# Fitting a minibinder to an ArsR-type domain

How does a small helical protein grip a surface that mixes oily side chains with charged ones? That is the problem posed by an HTH arsR-type domain-containing protein from a Candidatus Lambdaproteobacteria bacterium, whose helices present leucines and phenylalanines alongside acidic and basic residues.

Target sequence: MSDINTIAKGFRAIGSTPRLAVFLELVKAGKKGLMVGEIQGLLNIPASTLAHHIRFLERSELIHQEKNGRSVFTYANFDQAELLAGFILQECCSNEKKIKRKTGTS

Starting binder, 87 residues: SPSFGGSLRAARVYLLAILADVYNEFVRDDPERARRLARLARRVIDAAGGPEGEREFRRLLREVPSPEQRRLLREGFRAYVRAVRAQ

In silico complex, binder last:
């Protein structure tokens, strides 16, 4: 279950332009995901920089990685992204709608 | 402009991630603007695909001073409108 600390981590993770850019490329890739080299090439950034961004985004649960043989694929976590967005949109309408939190497990 | 293969969910998340970044910039230092942004974001998502959505989006952009954030928002909104209309 996502708590306020995980939500706060999500805000911090995408509140950096370079980390947002990584996340947005993964959203575009959808269920296919991207290998790290593909992300690196799309954004033209050093491997060590990308590794730091991925670690930060992964800690916030906005992305996850899976090994598939010798390759590692990275994916956007759409459930978590929607939970973060729901938290923001709840600000406008808290008295008029009940918004149930979704479990952060996919 | 980004393309999502017709996925409404992906287009919505793309736009909402940019909105979350914009919202987060103001939540500590200008909470009234952050609240206005949250309200406008909700209206944009709900009304996208028609003239009300376009009007609400223009109002939202007036709250966003960063040219780069405005550019990302325009790209995301156009992609989201395309996805909505394709349903």
């Amino acid at each position: 279950m996502s708590d306020i600390n995980t939500i706060a981590k999500g805000f911090r993770a995408i509140g950096s332009t370079p980390r947002l850019a990584v996340f947005l490329e993964l959203v575009k890739a959808g269920k296919k995901g991207l290998m790290v080299g593909e992300i690196q090439g799309l954004l033209n950034i050093p491997a060590s920089t990308l590794a730091h961004h991925i670690r930060f985004l992964e800690r916030s649960e906005l992305i996850h990685q899976e090994k598939n043989g010798r390759s590692v694929f990275t994916y956007a976590n759409f459930d978590q992204a929607e939970l973060l967005a729901g938290f923001i949109l709840q600000e406008c309408c808290s008295n008029e709608k009940k918004i149930k939190r979704k479990t952060g497990t996919s | 402009s980004p393309s999502f293969g017709g996925s409404l969910r992906a287009a919505r998340v793309y736009l909402l991630a940019i909105l979350a970044d914009v919202y987060n910039e103001f939540v500590r230092d200008d909470p009234e603007r952050a609240r206005r942004l949250a309200r406008l974001a909700r209206r944009v998502i709900d009304a996208a695909g028609g003239p009300e959505g376009e009007r609400e989006f223009r109002r939202l952009l007036r709250e966003v001073p960063s040219p780069e954030q405005r550019r990302l928002l325009r790209e995301g909104f156009r992609a989201y409108v395309r996805a909505v209309r394709a349903q």

All structures and binding changes here come from computational modelling of the interface, not from measurement. Each step tests a binder mutation against the parent sequence, the best design so far, and only improvements are carried forward.

## 1. p.Asn24Tyr

Q: Asn24, in the binder's first helix, touches target Phe11. Is the p.Asn24Tyr variant predicted to bind better or worse than the parent sequence?

A: Better, and it becomes the parent sequence. Tyr24 keeps Phe11 and also reaches target Arg12 and Gly15. The broad ring probably covers surface that the short amide leaves open.

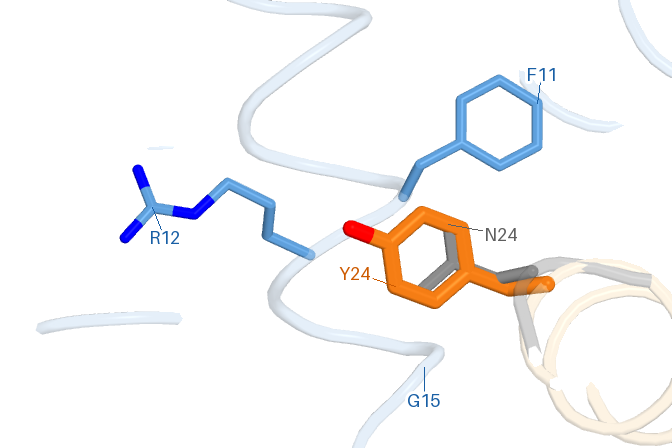
The p.Asn24Tyr site with target Phe11, Arg12 and Gly15, showing the old side chain in gray, the new in orange and target residues in blue. In every panel, a dashed line is a polar contact in that particular model; the text follows the consensus of the predictions, so the two can differ.

## 2. p.Arg12Ile

Q: The binder's Arg12, in helix 1, has no stable contact with the target. Would the model prefer p.Arg12Ile over the parent sequence?

A: No, it strongly favors the parent. Ile12 makes no stable contact either. Binder Val13 and Ala20 gain target Ala81 and Phe11, respectively, while binder Pro2 loses target Lys28. These shifts do not explain the drop; the arginine may provide longer-range attraction to the target's acidic residues.

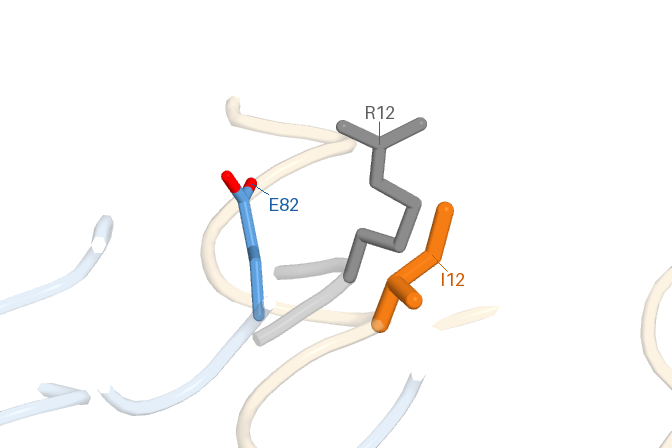
The p.Arg12Ile site with target Glu82.

## 3. p.Arg39Tyr

Q: Arg39, in the binder's second helix, only grazes target Cys92. Does p.Arg39Tyr reduce predicted affinity?

A: No, it stays about level, and the parent stands. Tyr39 is just as loosely associated with Cys92. Despite some rearranged contacts elsewhere, this position seems too peripheral for a ring to help.

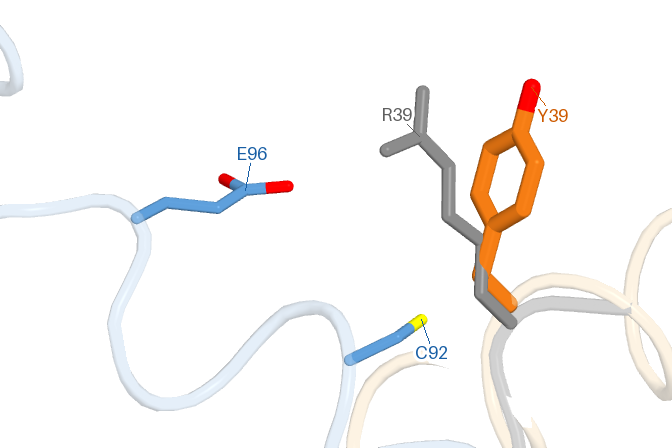
The p.Arg39Tyr site with target Cys92 and Glu96.

## 4. p.Phe4Ile

Q: Phe4, in the binder's opening loop, rests against target Val27 and Lys28. What happens to computed affinity with p.Phe4Ile?

A: It holds steady. Ile4 keeps only Lys28, and binder Pro2 loses its own contact with that lysine. The loop's contacts apparently contribute little.

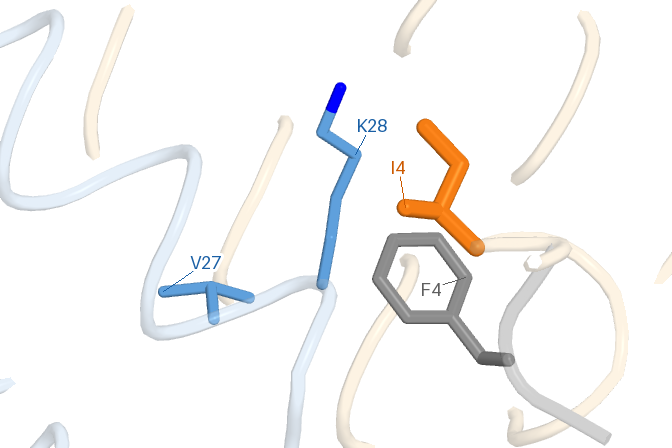
The p.Phe4Ile site with target Val27 and Lys28.

## 5. p.Ala38Ile

Q: Binder Ala38, in helix 2, sits against target Cys92. Before ordering p.Ala38Ile, should we expect better or worse binding?

A: Worse; predicted binding drops. Ile38 meets target Ile88 instead of Cys92, and binder Tyr23 loses Ile88. New contacts from binder Arg42 and Glu68 do not compensate. The branched side chain may crowd a space suited to a methyl group.

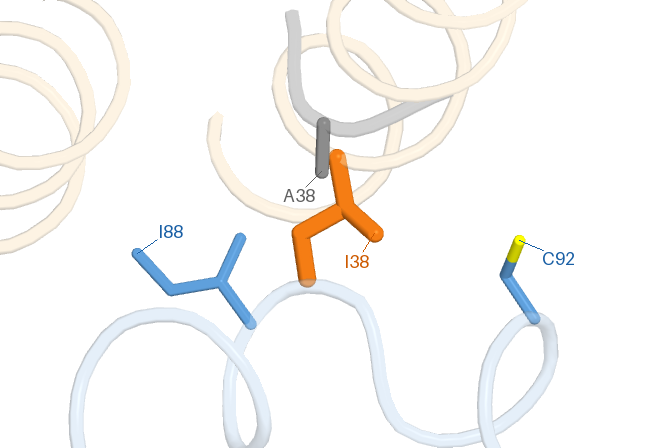
The p.Ala38Ile site with target Ile88 and Cys92.

## 6. p.Phe4Met

Q: Binder Phe4 lies along target Val27 and Lys28. Would flexible methionine, in p.Phe4Met, be preferred for engaging the target?

A: No, neither version is predicted to bind better. Met4 retains Lys28 but not Val27, and binder Arg42 gains target Leu89. As with isoleucine, the ring appears dispensable.

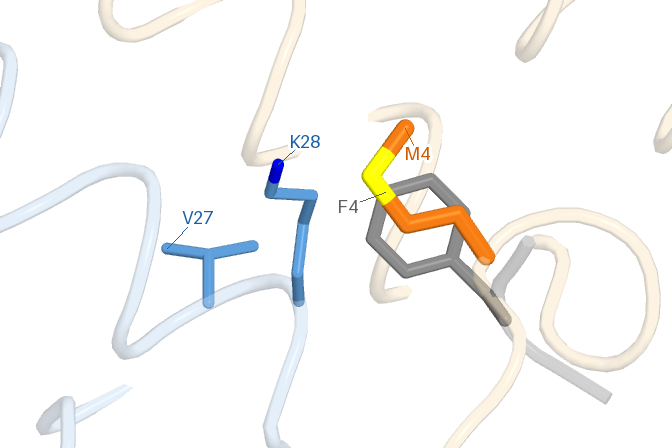
The p.Phe4Met site with target Val27 and Lys28.

## 7. p.Arg9Tyr

Q: Binder Arg9, in helix 1, leans on target Phe78 and Glu82 and forms salt bridges with Asp79 and Glu82. Does p.Arg9Tyr lower modelled affinity?

A: Yes, sharply. Tyr9 still touches Phe78 and Glu82, and it hydrogen-bonds to Asp79 and the Phe78 backbone. Contacts even appear elsewhere, but both salt bridges are gone. A neutral hydroxyl is probably a poor substitute for positive charge beside two carboxylates.

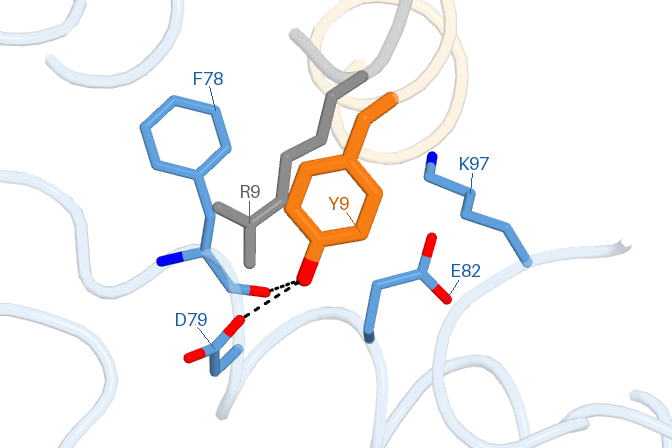
The p.Arg9Tyr site with target Phe78, Asp79, Glu82 and Lys97.

## 8. p.Ile18Leu

Q: Binder Ile18, in helix 1, meets target Leu24. How does predicted affinity respond to p.Ile18Leu?

A: It hardly moves. Leu18 keeps the contact, although binder Phe4 slips off target Val27. This oily spot seems to accept either isomer.

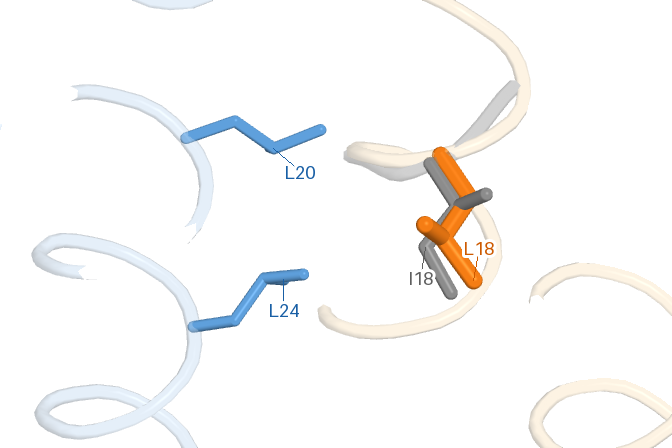
The p.Ile18Leu site with target Leu20 and Leu24.

## 9. p.Arg39Gln

Q: Binder Arg39 brushes target Cys92. If we order p.Arg39Gln, is it expected to bind better or worse?

A: Neither; the prediction is about the same. Gln39 has no lasting target contact, while binder Arg42 picks up target Leu89. A second tolerated neutral replacement suggests that the charge at position 39 is unimportant.

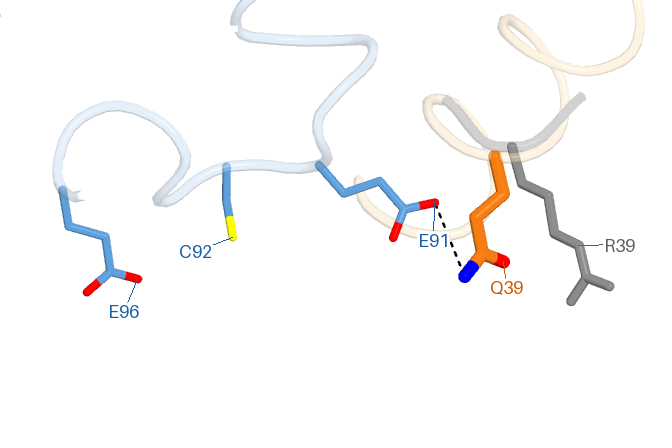
The p.Arg39Gln site with target Glu91, Cys92 and Glu96.

## 10. p.Asp21Ser

Q: In the parent sequence, Asp21 of helix 1 touches target Ile14 and Leu20. Would p.Asp21Ser be preferred?

A: Yes, it is predicted to bind better and becomes the parent sequence, retaining Tyr24. Ser21 keeps Leu20 and hydrogen-bonds to the backbone of target Ile14, while binder Ala20 gains target Phe11. A small hydroxyl probably suits this spot because it bonds to the backbone without holding a charge against oily side chains.

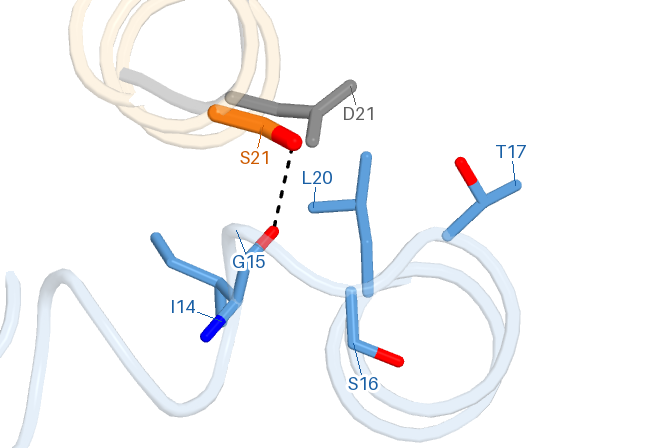
The p.Asp21Ser site with target Ile14, Gly15, Ser16, Thr17 and Leu20.

## 11. p.Tyr23Phe

Q: Binder Tyr23, in helix 1, now rests on target Phe11. Does removing its hydroxyl with p.Tyr23Phe weaken computed binding?

A: No, it leaves it much as it is. Phe23 contacts target Ile88 instead, and binder Leu16 loses target Leu89. The ring finds a hydrophobic partner either way, so the hydroxyl looks optional.

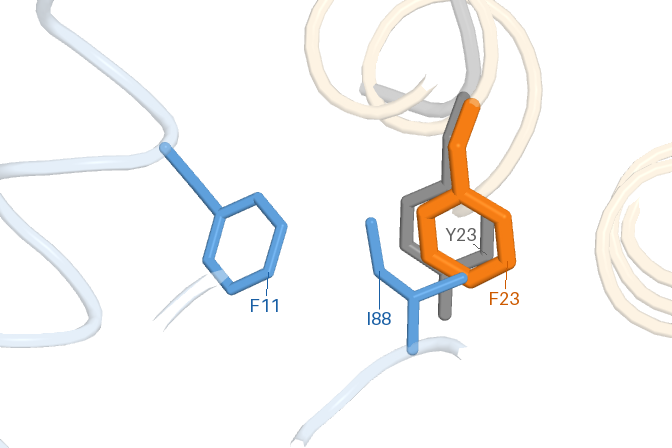
The p.Tyr23Phe site with target Phe11 and Ile88.

## 12. p.Val13Ile

Q: Binder Val13, in helix 1, nestles among target Phe23, Val27, Phe78 and Glu82. What does p.Val13Ile do to predicted affinity?

A: Affinity holds steady. Ile13 touches the same residues, suggesting that the pocket has room for an extra carbon but gains nothing from it.

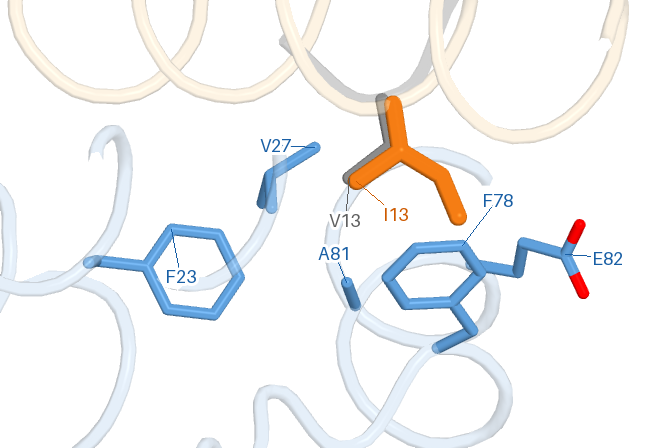
The p.Val13Ile site with target Phe23, Val27, Phe78, Ala81 and Glu82.

## 13. p.Arg9Ile

Q: Binder Arg9 touches target Phe78 and pairs with Asp79 and Glu82. Should an order of p.Arg9Ile be expected to give better or worse binding?

A: Much worse, by prediction. Ile9 only skims Phe78 and Glu82. Binder Arg12 forms a salt bridge with Glu82, but that does not rescue the design. Tyrosine and isoleucine differ greatly in shape, so the lost charge is the likeliest common cause.

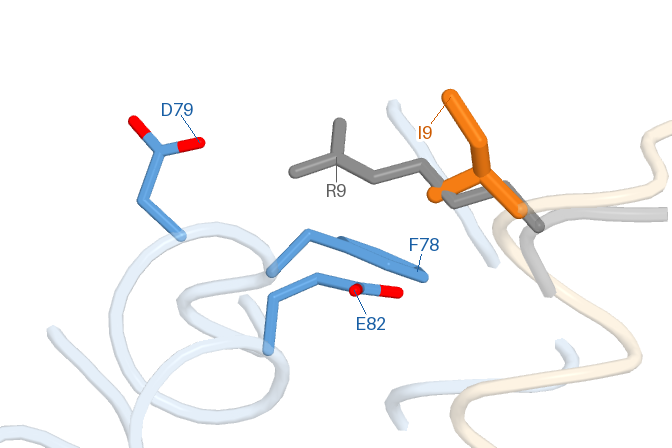
The p.Arg9Ile site with target Phe78, Asp79 and Glu82.

## 14. p.Arg39Phe

Q: In the current parent sequence, Arg39 makes glancing contact with target Glu96. Would the model favor p.Arg39Phe?

A: No, the two come out about even. Phe39 settles against target Cys92, yet this brings no predicted benefit, consistent with a position at the edge of the interface.

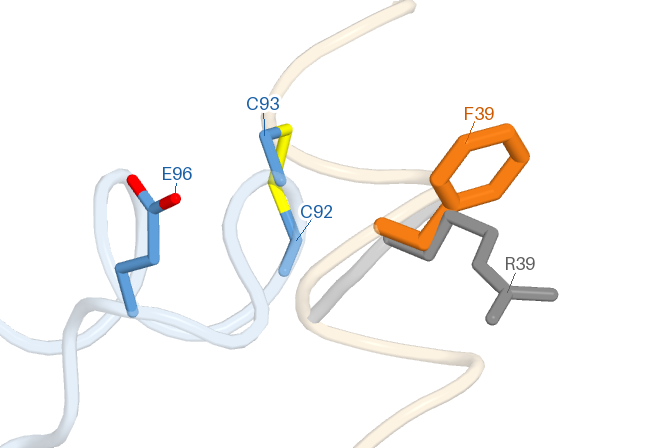
The p.Arg39Phe site with target Cys92, Cys93 and Glu96.

## 15. p.Phe4Ser

Q: Binder Phe4 still covers target Val27 and Lys28. Does shrinking it with p.Phe4Ser reduce predicted affinity?

A: No, it is essentially unchanged. Ser4 makes no persistent contact, and binder Val13 loses target Phe23. With isoleucine, methionine and serine all tolerated, this loop position is unlikely to anchor the binder.

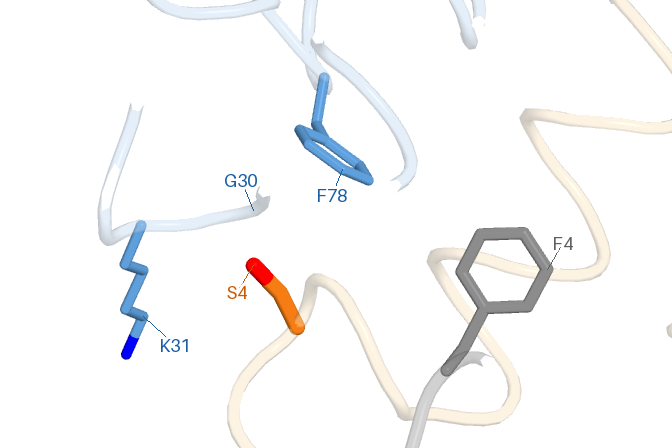
The p.Phe4Ser site with target Gly30, Lys31 and Phe78, with the old binder overlaid on the new pose.

## 16. p.Arg42Leu

Q: Binder Arg42, in helix 2, lightly touches target Leu89 and Cys93. What happens to modelled affinity when p.Arg42Leu is introduced?

A: It falls steeply. Leu42 makes a firmer contact with Leu89, while binder Leu16 loses that same partner. This exchange hardly explains so large a drop; the arginine's charge or its role in the binder's own fold may matter.

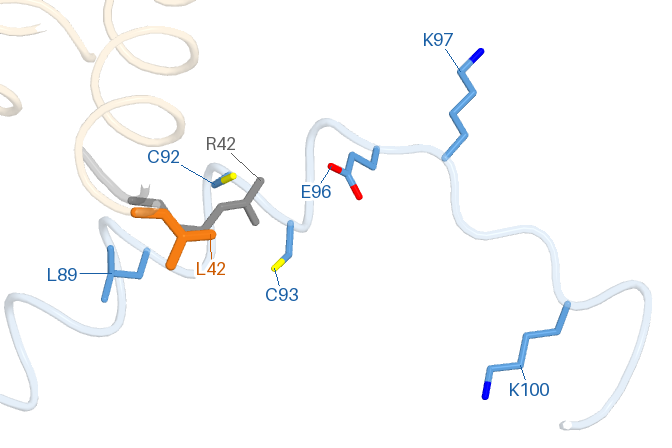
The p.Arg42Leu site with target Leu89, Cys92, Cys93, Glu96, Lys97 and Lys100.

## 17. p.Tyr14Ile

Q: Binder Tyr14, in helix 1, spans target Leu24, Val27 and Lys28. For someone weighing an order, is p.Tyr14Ile predicted to bind better or worse?

A: Far worse, so the parent stands. The new isoleucine keeps Leu24 and Val27 but misses Lys28. Binder Pro2, Phe4 and Ser21 also lose target Lys28, Val27 and Leu20, respectively. The long, flat tyrosine probably both covers this patch and helps seat the binder.

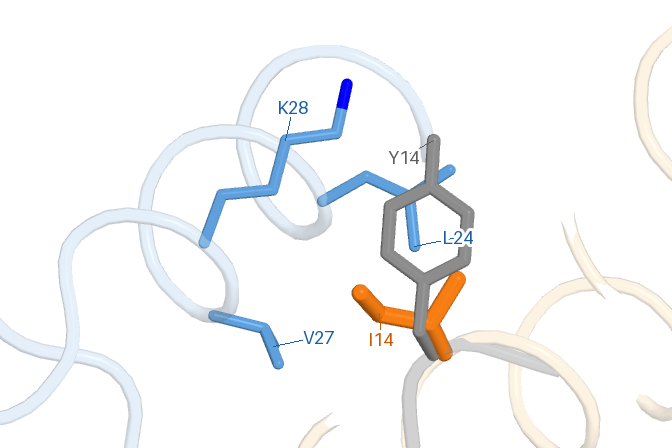
The p.Tyr14Ile site with target Leu24, Val27 and Lys28.

## The resulting design

The best design comes from step 10 and carries p.Asn24Tyr and p.Asp21Ser. It is predicted to bind far better than the starting binder, and its modelled interface is a confident one.

Final binder: SPSFGGSLRAARVYLLAILASVYYEFVRDDPERARRLARLARRVIDAAGGPEGEREFRRLLREVPSPEQRRLLREGFRAYVRAVRAQ

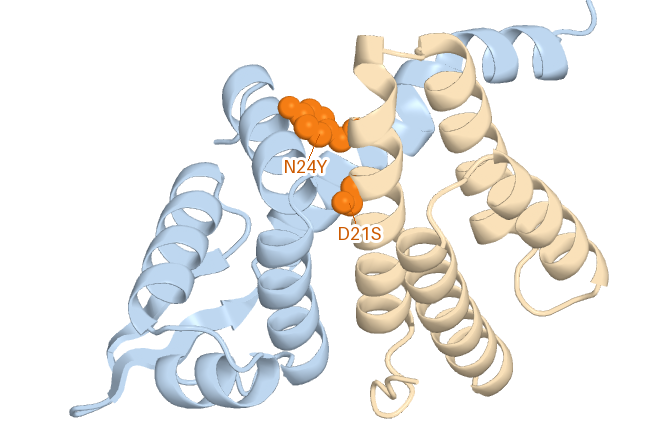
The whole final complex, with the target pale blue, the binder pale orange and side chains that differ from the start as orange spheres.

## What this target wants

The predictions favor an interface carried by the binder's first helix. Position 9 calls for arginine facing target Asp79 and Glu82, and position 14 for tyrosine across target Leu24, Val27 and Lys28. Position 21 prefers a small, neutral hydrogen-bonding group by the backbone of target Ile14, while position 24 prefers tyrosine over target Phe11, Arg12 and Gly15.

Binder positions 13 and 18 accept similar aliphatic side chains, and position 23 takes either tyrosine or phenylalanine. Positions 4 and 39 tolerate every replacement tried, with no predicted gain.

The modelling argues against removing the charge at binder position 9, trading Tyr14 for isoleucine or putting a branched side chain in place of Ala38. It also disfavors aliphatic replacements for binder Arg12 and Arg42, even though both barely engage the target directly.